Substitutions in a minibinder against arsenate reductase

Target, arsenate reductase: MAVITYWHNPRCSKSRAGLALLEEHGAEVVVRRYLEDAPAVAELRAVLVLLGCAPIEMMRPCEPQFKALGLGRESAAEDLLAAMVAHPILIERPIAIGAARAVIGRPPEAVLGVL

Starting binder: SEEEKIDKIERIFEALIHYIYLKIPELNAEGAYDELDKLIEKLKKGKSKKKIVKEFIKILIKNVKSEEGKKLLKKIMKDEWFKEMIQEVKEILN

A model of the two together, with the target as the first chain:
């Protein structure tokens, strides 16, 4: 049985809903409170491979820090990665990470895709 | 698509809740996120489109208890970034 790493924001209802769904389906989940324990660049690159997406697709451009850093959707991947390391609020939540794939839990039911 | 528009609006409102929480730590952010979910479900059903911003503001006010916090909330809602995000919501709806 594969262990799921779950990037969780407990204030976010979608993050809470996705976690509950994984637990209801019997998944063994290790919760990462990524806002307090920020991912390193290497972790983000690994997650992007598992997500199968560009850095901008795992971000929240609406957050004020995105604009404050002078970022845009066309920003270089390395700048977007550095921004997420420095400002983890920019990371979309929740993210469920399995051995072979990761998914963004929006909608929350999408997290079941890692099982 | 309509689903993508609603998803974008939801993300903007989530960011606004967080912004308020950073400035007014007494905000019941968990409650505000829960009420936002209900508002977004109404929007998905084609309801509240013209009133979505007004209903969101009511969620913020409801989740700040003190009169001092409510006064600060009113001041924060005049911030340039806050206004820009609200305007973006209105533009997505059009």
């Amino acid at each position: 049985m594969a262990v799921i790493t779950y990037w969780h924001n407990p204030r976010c209802s979608k993050s809470r809903a996705g976690l509950a769904l994984l637990e209801e389906h019997g998944a063994e989940v290790v919760v990462r409170r990524y806002l307090e324990d920020a991912p390193a660049v290497a972790e983000l690159r690994a997650v992007l491979v598992l997500l199968g997406c560009a850095p901008i697709e795992m971000m929240r451009p609406c957050e004020p820090q995105f604009k404050a850093l002078g970022l845009g959707r066309e920003s270089a991947a390395e700048d977007l990665l550095a921004a997420m390391v420095a400002h983890p609020i920019l990371i979309e939540r929740p993210i469920a990470i399995g051995a072979a794939r990761a998914v963004i839990g929006r909608p929350p039911e999408a997290v079941l895709g890692v099982l | 698509s309509e689903e993508e528009k609603i998803d974008k609006i939801e993300r903007i409102f989530e960011a606004l809740i967080h912004y308020i929480y950073l400035k007014i730590p007494e905000l019941n952010a968990e409650g505000a996120y829960d009420e936002l979910d209900k508002l977004i479900e109404k929007l998905k059903k084609g309801k509240s489109k013209k009133k979505i911003v007004k209903e969101f503001i009511k969620i913020l006010i409801k989740n700040v208890k003190s009169e001092e916090g409510k006064k600060l909330l009113k001041k924060i809602m005049k911030d340039e970034w806050f206004k820009e995000m609200i305007q973006e919501v209105k533009e997505i709806l059009n």

All structures and changes in binding described here are computed predictions, not measurements.

Mutant 1. The E14Q variant is predicted to engage the target less strongly than the running best, here the starting binder. E14, on binder helix 1, forms salt bridges with the target loop residues R60 and R106. With glutamine, the binder cannot be placed reliably on the target. Glutamine is similar in size but neutral, which suggests that the charge matters.

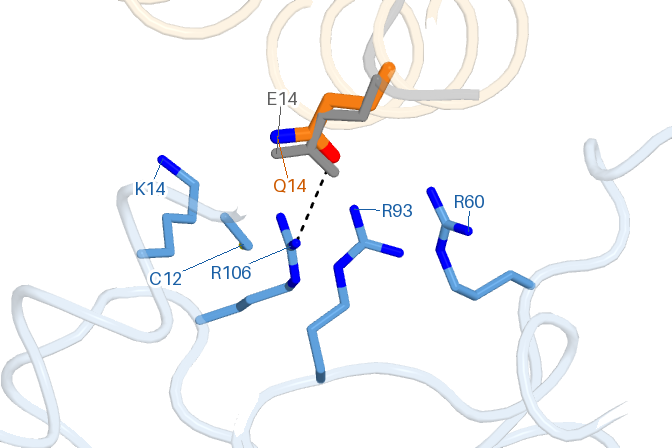
E14Q near target R60, R93 and R106, with the old side chain in gray, the new one in orange and target residues in blue. The close-ups each come from a single predicted structure, whose polar contacts are dashed; the description keeps to bonds found in a majority of the models.

Mutant 2. Variant E14F gives a predicted loss of affinity. The salt bridges from binder E14 to target R60 and R106 are again removed, and no dependable complex emerges. An aromatic ring appears to be no substitute for a carboxylate beside these arginines.

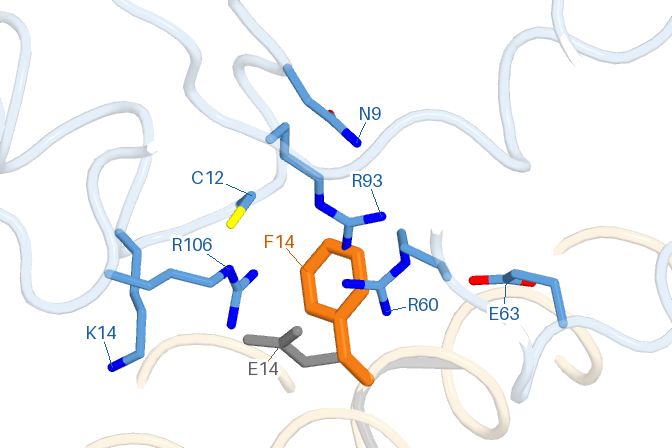
E14F, laid onto the earlier design's pose, with target residues including K14, R60, R93 and R106.

Mutant 3. Set against the running best, A15Y is judged worse in predicted binding. A15, on binder helix 1, rests against target C62 and E63, whereas the tyrosine mutant has no well-defined binding mode. The helix probably lies too close to this target loop to admit a large ring.

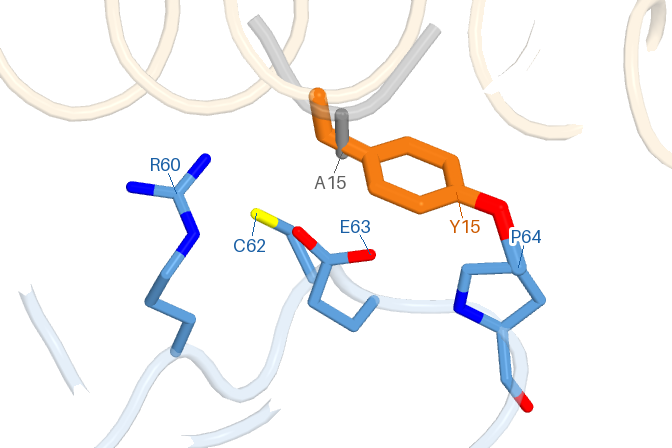
A15Y beside target R60, C62, E63 and P64.

Mutant 4. After D34W, the binder is expected to hold the target more loosely than the running best does. D34, on binder helix 2, pairs with R16 on a target helix; with tryptophan, the binder's placement becomes uncertain. The lost charge, the added bulk or both may be responsible.

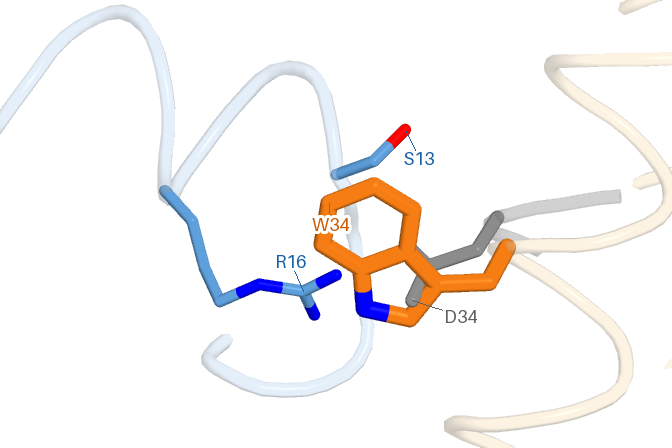
D34W with target S13 and R16.

Mutant 5. If the binder carries R11E, it is predicted to bind less strongly. Binder R11, on helix 1, forms a salt bridge with target E92 while lying near the like charges of target R60 and R106. Reversing its charge could ease that repulsion, yet the mutant yields no convincing complex. The pairing with target E92, which glutamate would repel, may count for more.

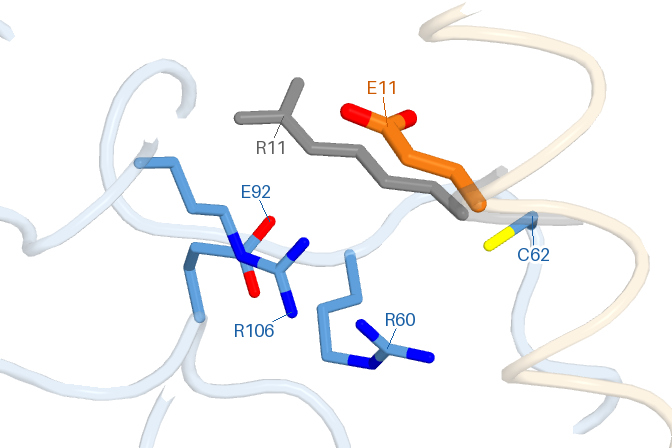
Binder substitution R11E among target R60, C62, E92 and R106.

Mutant 6. The N63E variant shows improved predicted binding. Position 63 lies on binder helix 3, and neither asparagine nor glutamate makes a lasting contact with the target, so the contacts do not explain the gain. N63E is carried forward in the new running best.

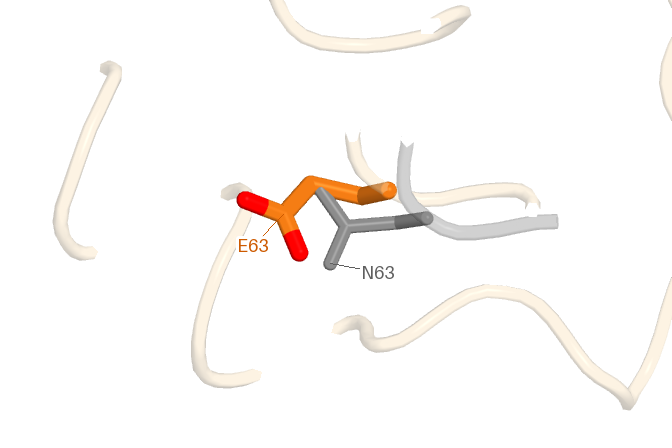
Binder substitution N63E, with no target residue near enough to be drawn.

Mutant 7. The D34E variant engages the target less strongly, as modelled, than the running best. Glutamate on binder helix 2 keeps the salt bridge that aspartate makes with target R16, so the contacts offer no clear cause. One possibility is that the shorter, less flexible aspartate makes the same pair at a lower cost.

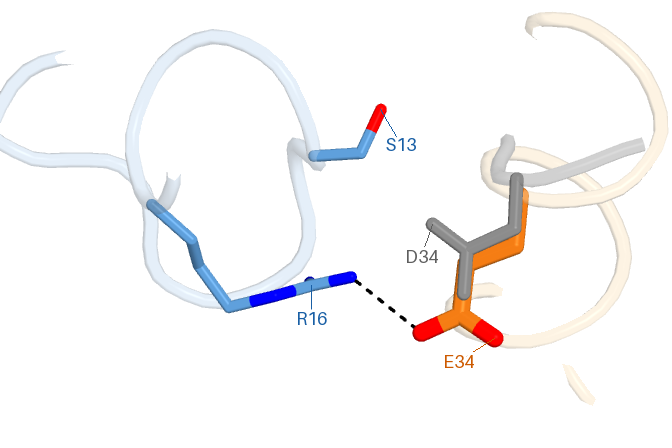
D34E beside target S13 and R16.

Mutant 8. Variant E10Q brings a large loss of predicted affinity. E10, on binder helix 1, forms a salt bridge with target K14, and the neutral amide leaves the binder without a reliable position on the target. This charge pair seems to be an important anchor.

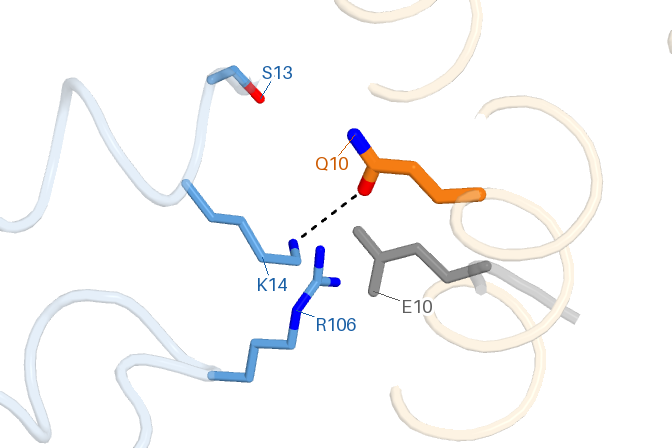
E10Q with target S13, K14 and R106.

Mutant 9. Compared with the running best, Y33E is judged far better in predicted binding. Y33, on binder helix 2, leans against target R11. Glutamate instead contacts target C12, hydrogen-bonds to the backbone of target S13 and forms a salt bridge with target R93. This polar, basic site apparently suits a carboxylate well enough to outweigh the loss of a hydrogen bond between binder Y21 and target R11. Y33E joins N63E in the running best.

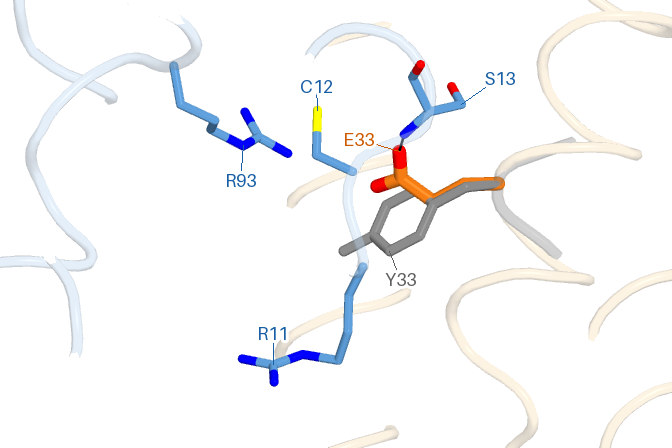
Y33E among target R11, C12, S13 and R93.

Mutant 10. After E10Q, now made in the background containing Y33E, the binder is predicted to hold the target far more loosely than the running best does. The salt bridge to target K14 becomes a hydrogen bond, and binder D37 also loses its salt bridge to that lysine. A new salt bridge from binder D7 to target R106 and a restored hydrogen bond from binder Y21 to target R11 do not appear to compensate.

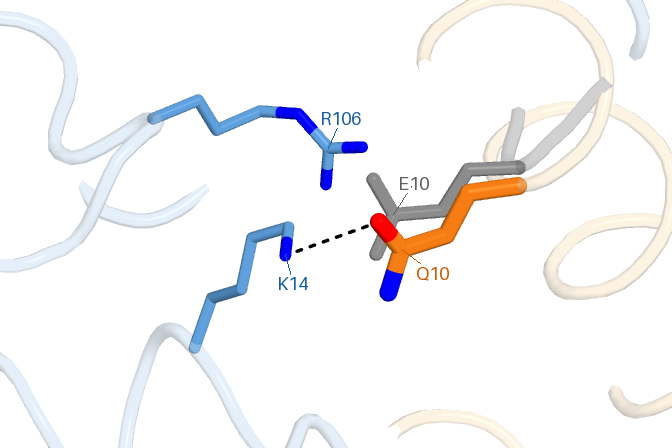
E10Q beside target K14 and R106.

Mutant 11. If R11Q is introduced, the binder is expected to bind less strongly. Binder R11 pairs with target E92 and lies against target R106 despite their like charges. Glutamine only grazes target R60, C62 and E92, suggesting that the arginine's contacts are worth more than the repulsion costs.

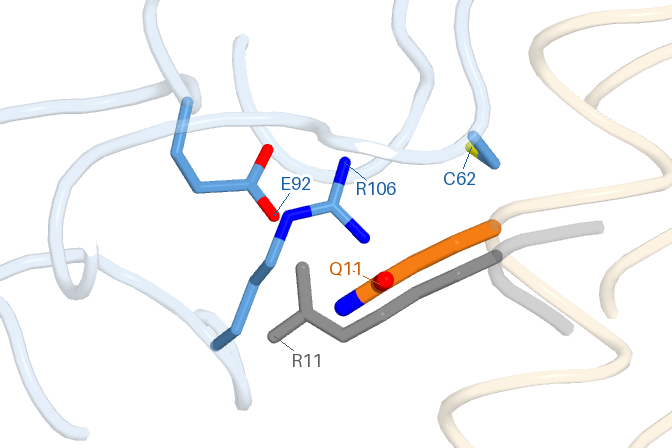
Binder substitution R11Q with target C62, E92 and R106.

Mutant 12. The I12S variant shows essentially unchanged predicted binding. At this position on binder helix 1, isoleucine and serine both make only marginal contact with target C62, so the side chain probably contributes little to the interface. Binder M85 gains a contact with the same cysteine, without evident net benefit. The running best keeps I12.

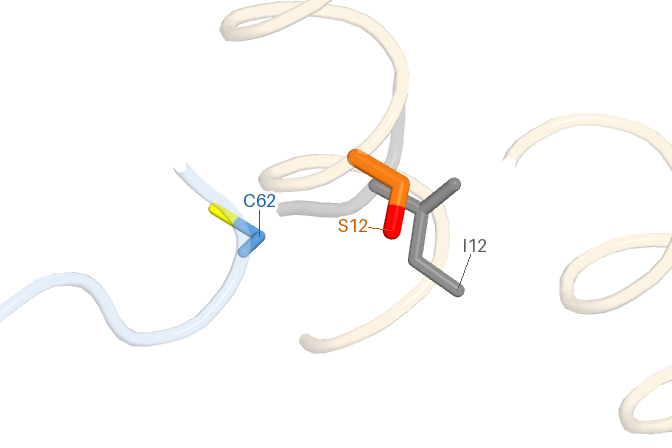
I12S near target C62.

Mutant 13. The D34L variant is computed to engage the target less strongly than the running best. The salt bridge from binder D34 to target R16 gives way to a glancing contact. Leucine branches much as aspartate does but is nonpolar, so the missing charge is a likely cause.

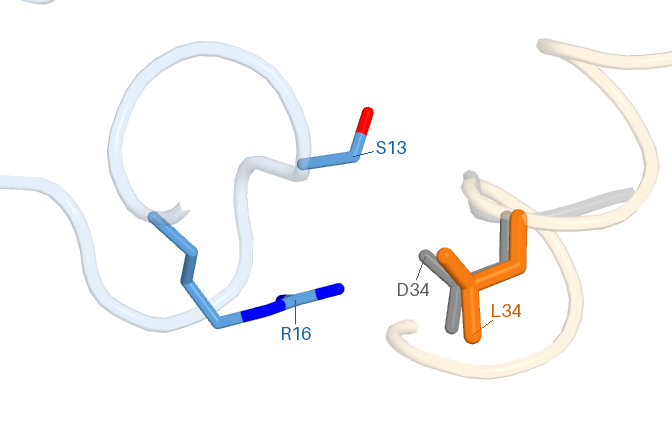
D34L near target S13 and R16.

Mutant 14. Variant E30D leads to a large drop in predicted affinity. E30, on binder helix 2, lies against target R11 and R16. Aspartate trades this packing for a salt bridge with target R16, and binder Y21 regains its hydrogen bond to target R11. The longer side chain's reach and packing seem to matter more than these added polar contacts.

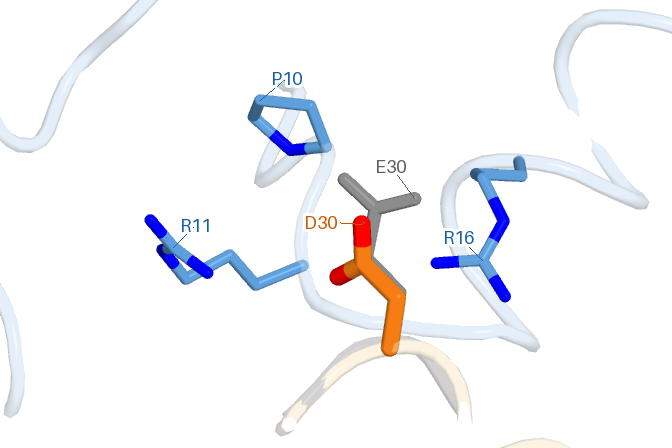
E30D with target P10, R11 and R16.

Mutant 15. Weighed against the running best, E33M is judged worse in computed binding. Binder E33 contacts target C12, the S13 backbone and R93, whereas methionine only brushes target R11, S13 and R93. Methionine cannot reproduce the carboxylate's hydrogen bond and salt bridge, which plausibly accounts for the loss.

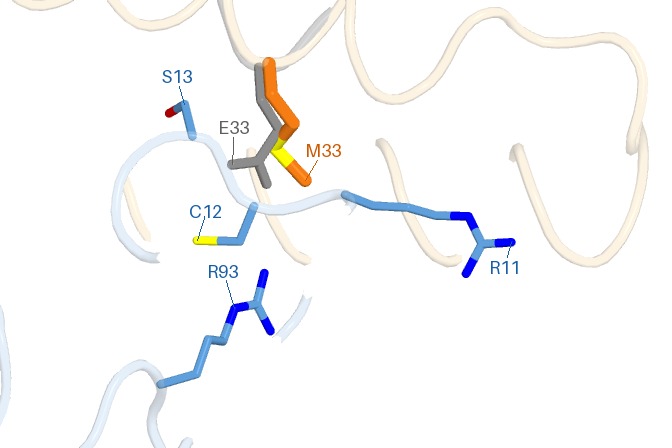
E33M beside target R11, C12, S13 and R93.

Mutant 16. After R11Y, the modelled binder holds the target more loosely than the running best does. Tyrosine preserves the packing against target R106 and removes the like charge, but makes a hydrogen bond to target E92 in place of the salt bridge. Together with R11E and R11Q, this points to the charge pair as the useful feature of binder R11.

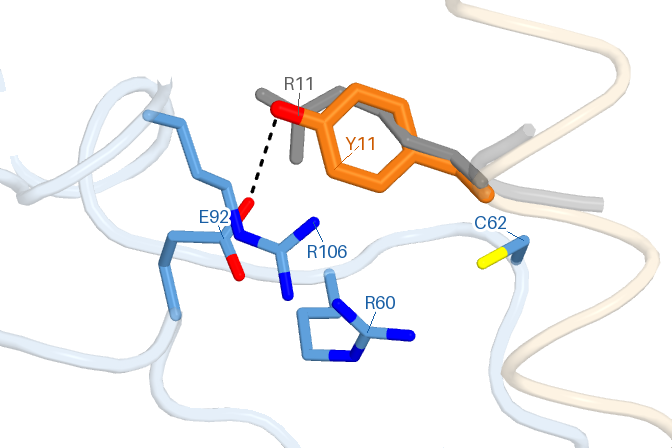
Binder substitution R11Y near target R60, C62, E92 and R106.

Mutant 17. If E14Q is made in the present running best, the binder is predicted to bind far less strongly. In this background binder E14 bridges target R93 and R106, and glutamine once more leaves the complex poorly defined. The acids added at binder positions 33 and 63 apparently cannot stand in for this one.

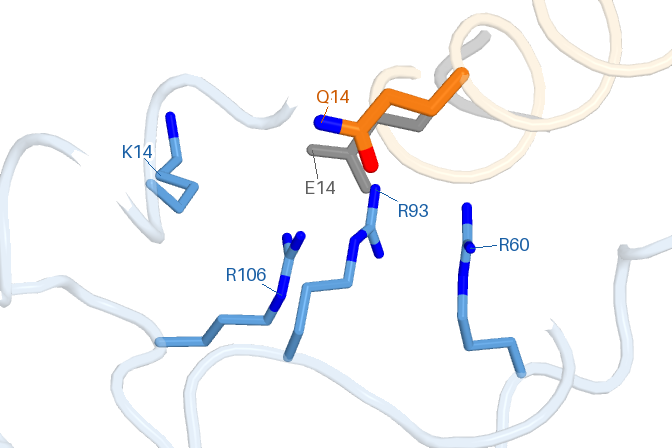
E14Q among target K14, R60, R93 and R106.

Mutant 18. The H18D variant shows improved binding in the prediction. H18, on binder helix 1, hydrogen-bonds to target E63 and rests on target I89. Aspartate stays in contact with both and adds salt bridges to target R11 and R93, while binder E14 gains one to target K14. These pairs seem to outweigh the lost hydrogen bond and the nearby negative charge of target E63. H18D is carried forward.

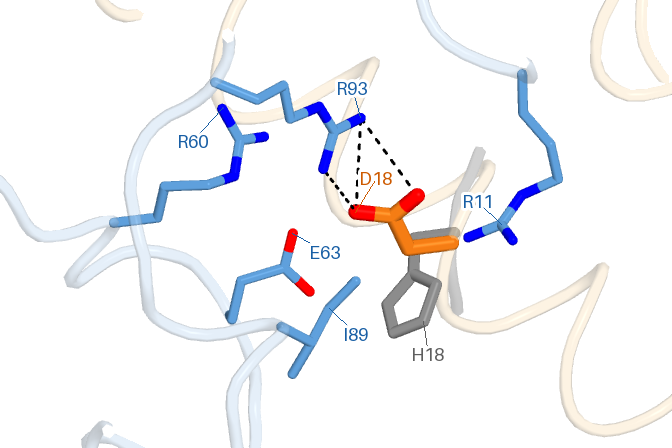
H18D with target R11, R60, E63, I89 and R93.

Mutant 19. The E33R variant is predicted to engage the target less strongly than the running best. Arginine lies against target C12 and S13, but gives up the backbone hydrogen bond and the salt bridge to target R93, and brings a positive charge near target K14. Binder E14 and D37 lose their salt bridges to that lysine and binder E30 its packing on target R16, although binder R11 gains contact with target R106. The reversed charge appears to unsettle the surrounding network.

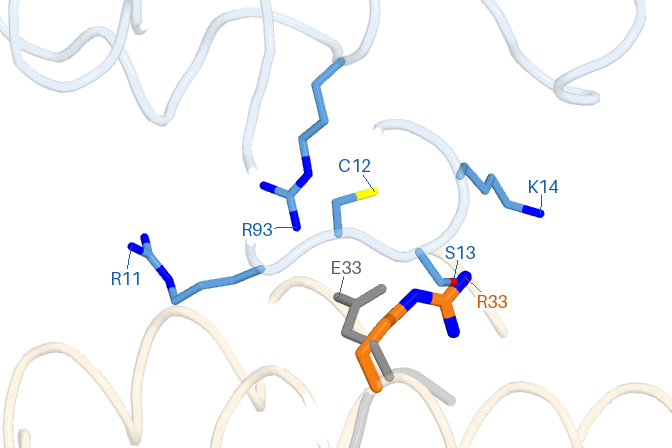
E33R among target R11, C12, S13, K14 and R93.

The best design overall is H18D+Y33E+N63E, which has a confidently modelled interface and is predicted to bind far better than the starting binder.

Final binder: SEEEKIDKIERIFEALIDYIYLKIPELNAEGAEDELDKLIEKLKKGKSKKKIVKEFIKILIKEVKSEEGKKLLKKIMKDEWFKEMIQEVKEILN

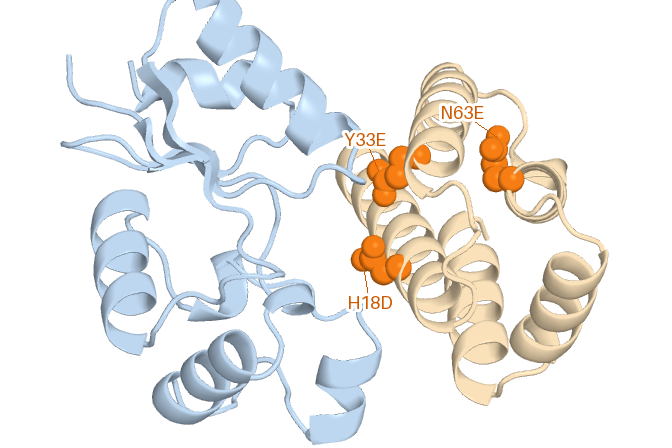
The whole final complex, with the target in pale blue, the binder in pale orange and the side chains changed by H18D+Y33E+N63E as orange spheres.

The predictions favor a binder whose first two helices present carboxylates to a strongly basic patch of the target. On helix 1, binder E10 pairs with target K14, binder E14 with target K14, R60 and R106, and binder D18 with target R11 and R93. On helix 2, binder E33 meets target R93 and the S13 backbone, and binder D34 pairs with target R16. The exception is binder position 11, where arginine is preferred, probably for its salt bridge to target E92. Glutamate is also favored at binder position 63, without a direct contact to explain it.

Size matters alongside charge. The predictions prefer the longer glutamate at binder position 30, the shorter aspartate at 34, and alanine over tyrosine at 15, against target C62 and E63. The remaining contacts are untested by substitution: binder Y19 and W81 on target P64, binder Y21 and A29 on target R11, binder D37 with target S13 and K14, and binder E84 with target K67.

The changes to avoid, by these predictions, are neutralizing the binder's acids at 10, 14, 33 or 34, reversing the charge at 33, replacing the arginine at 11, crowding position 15, and treating aspartate and glutamate as interchangeable.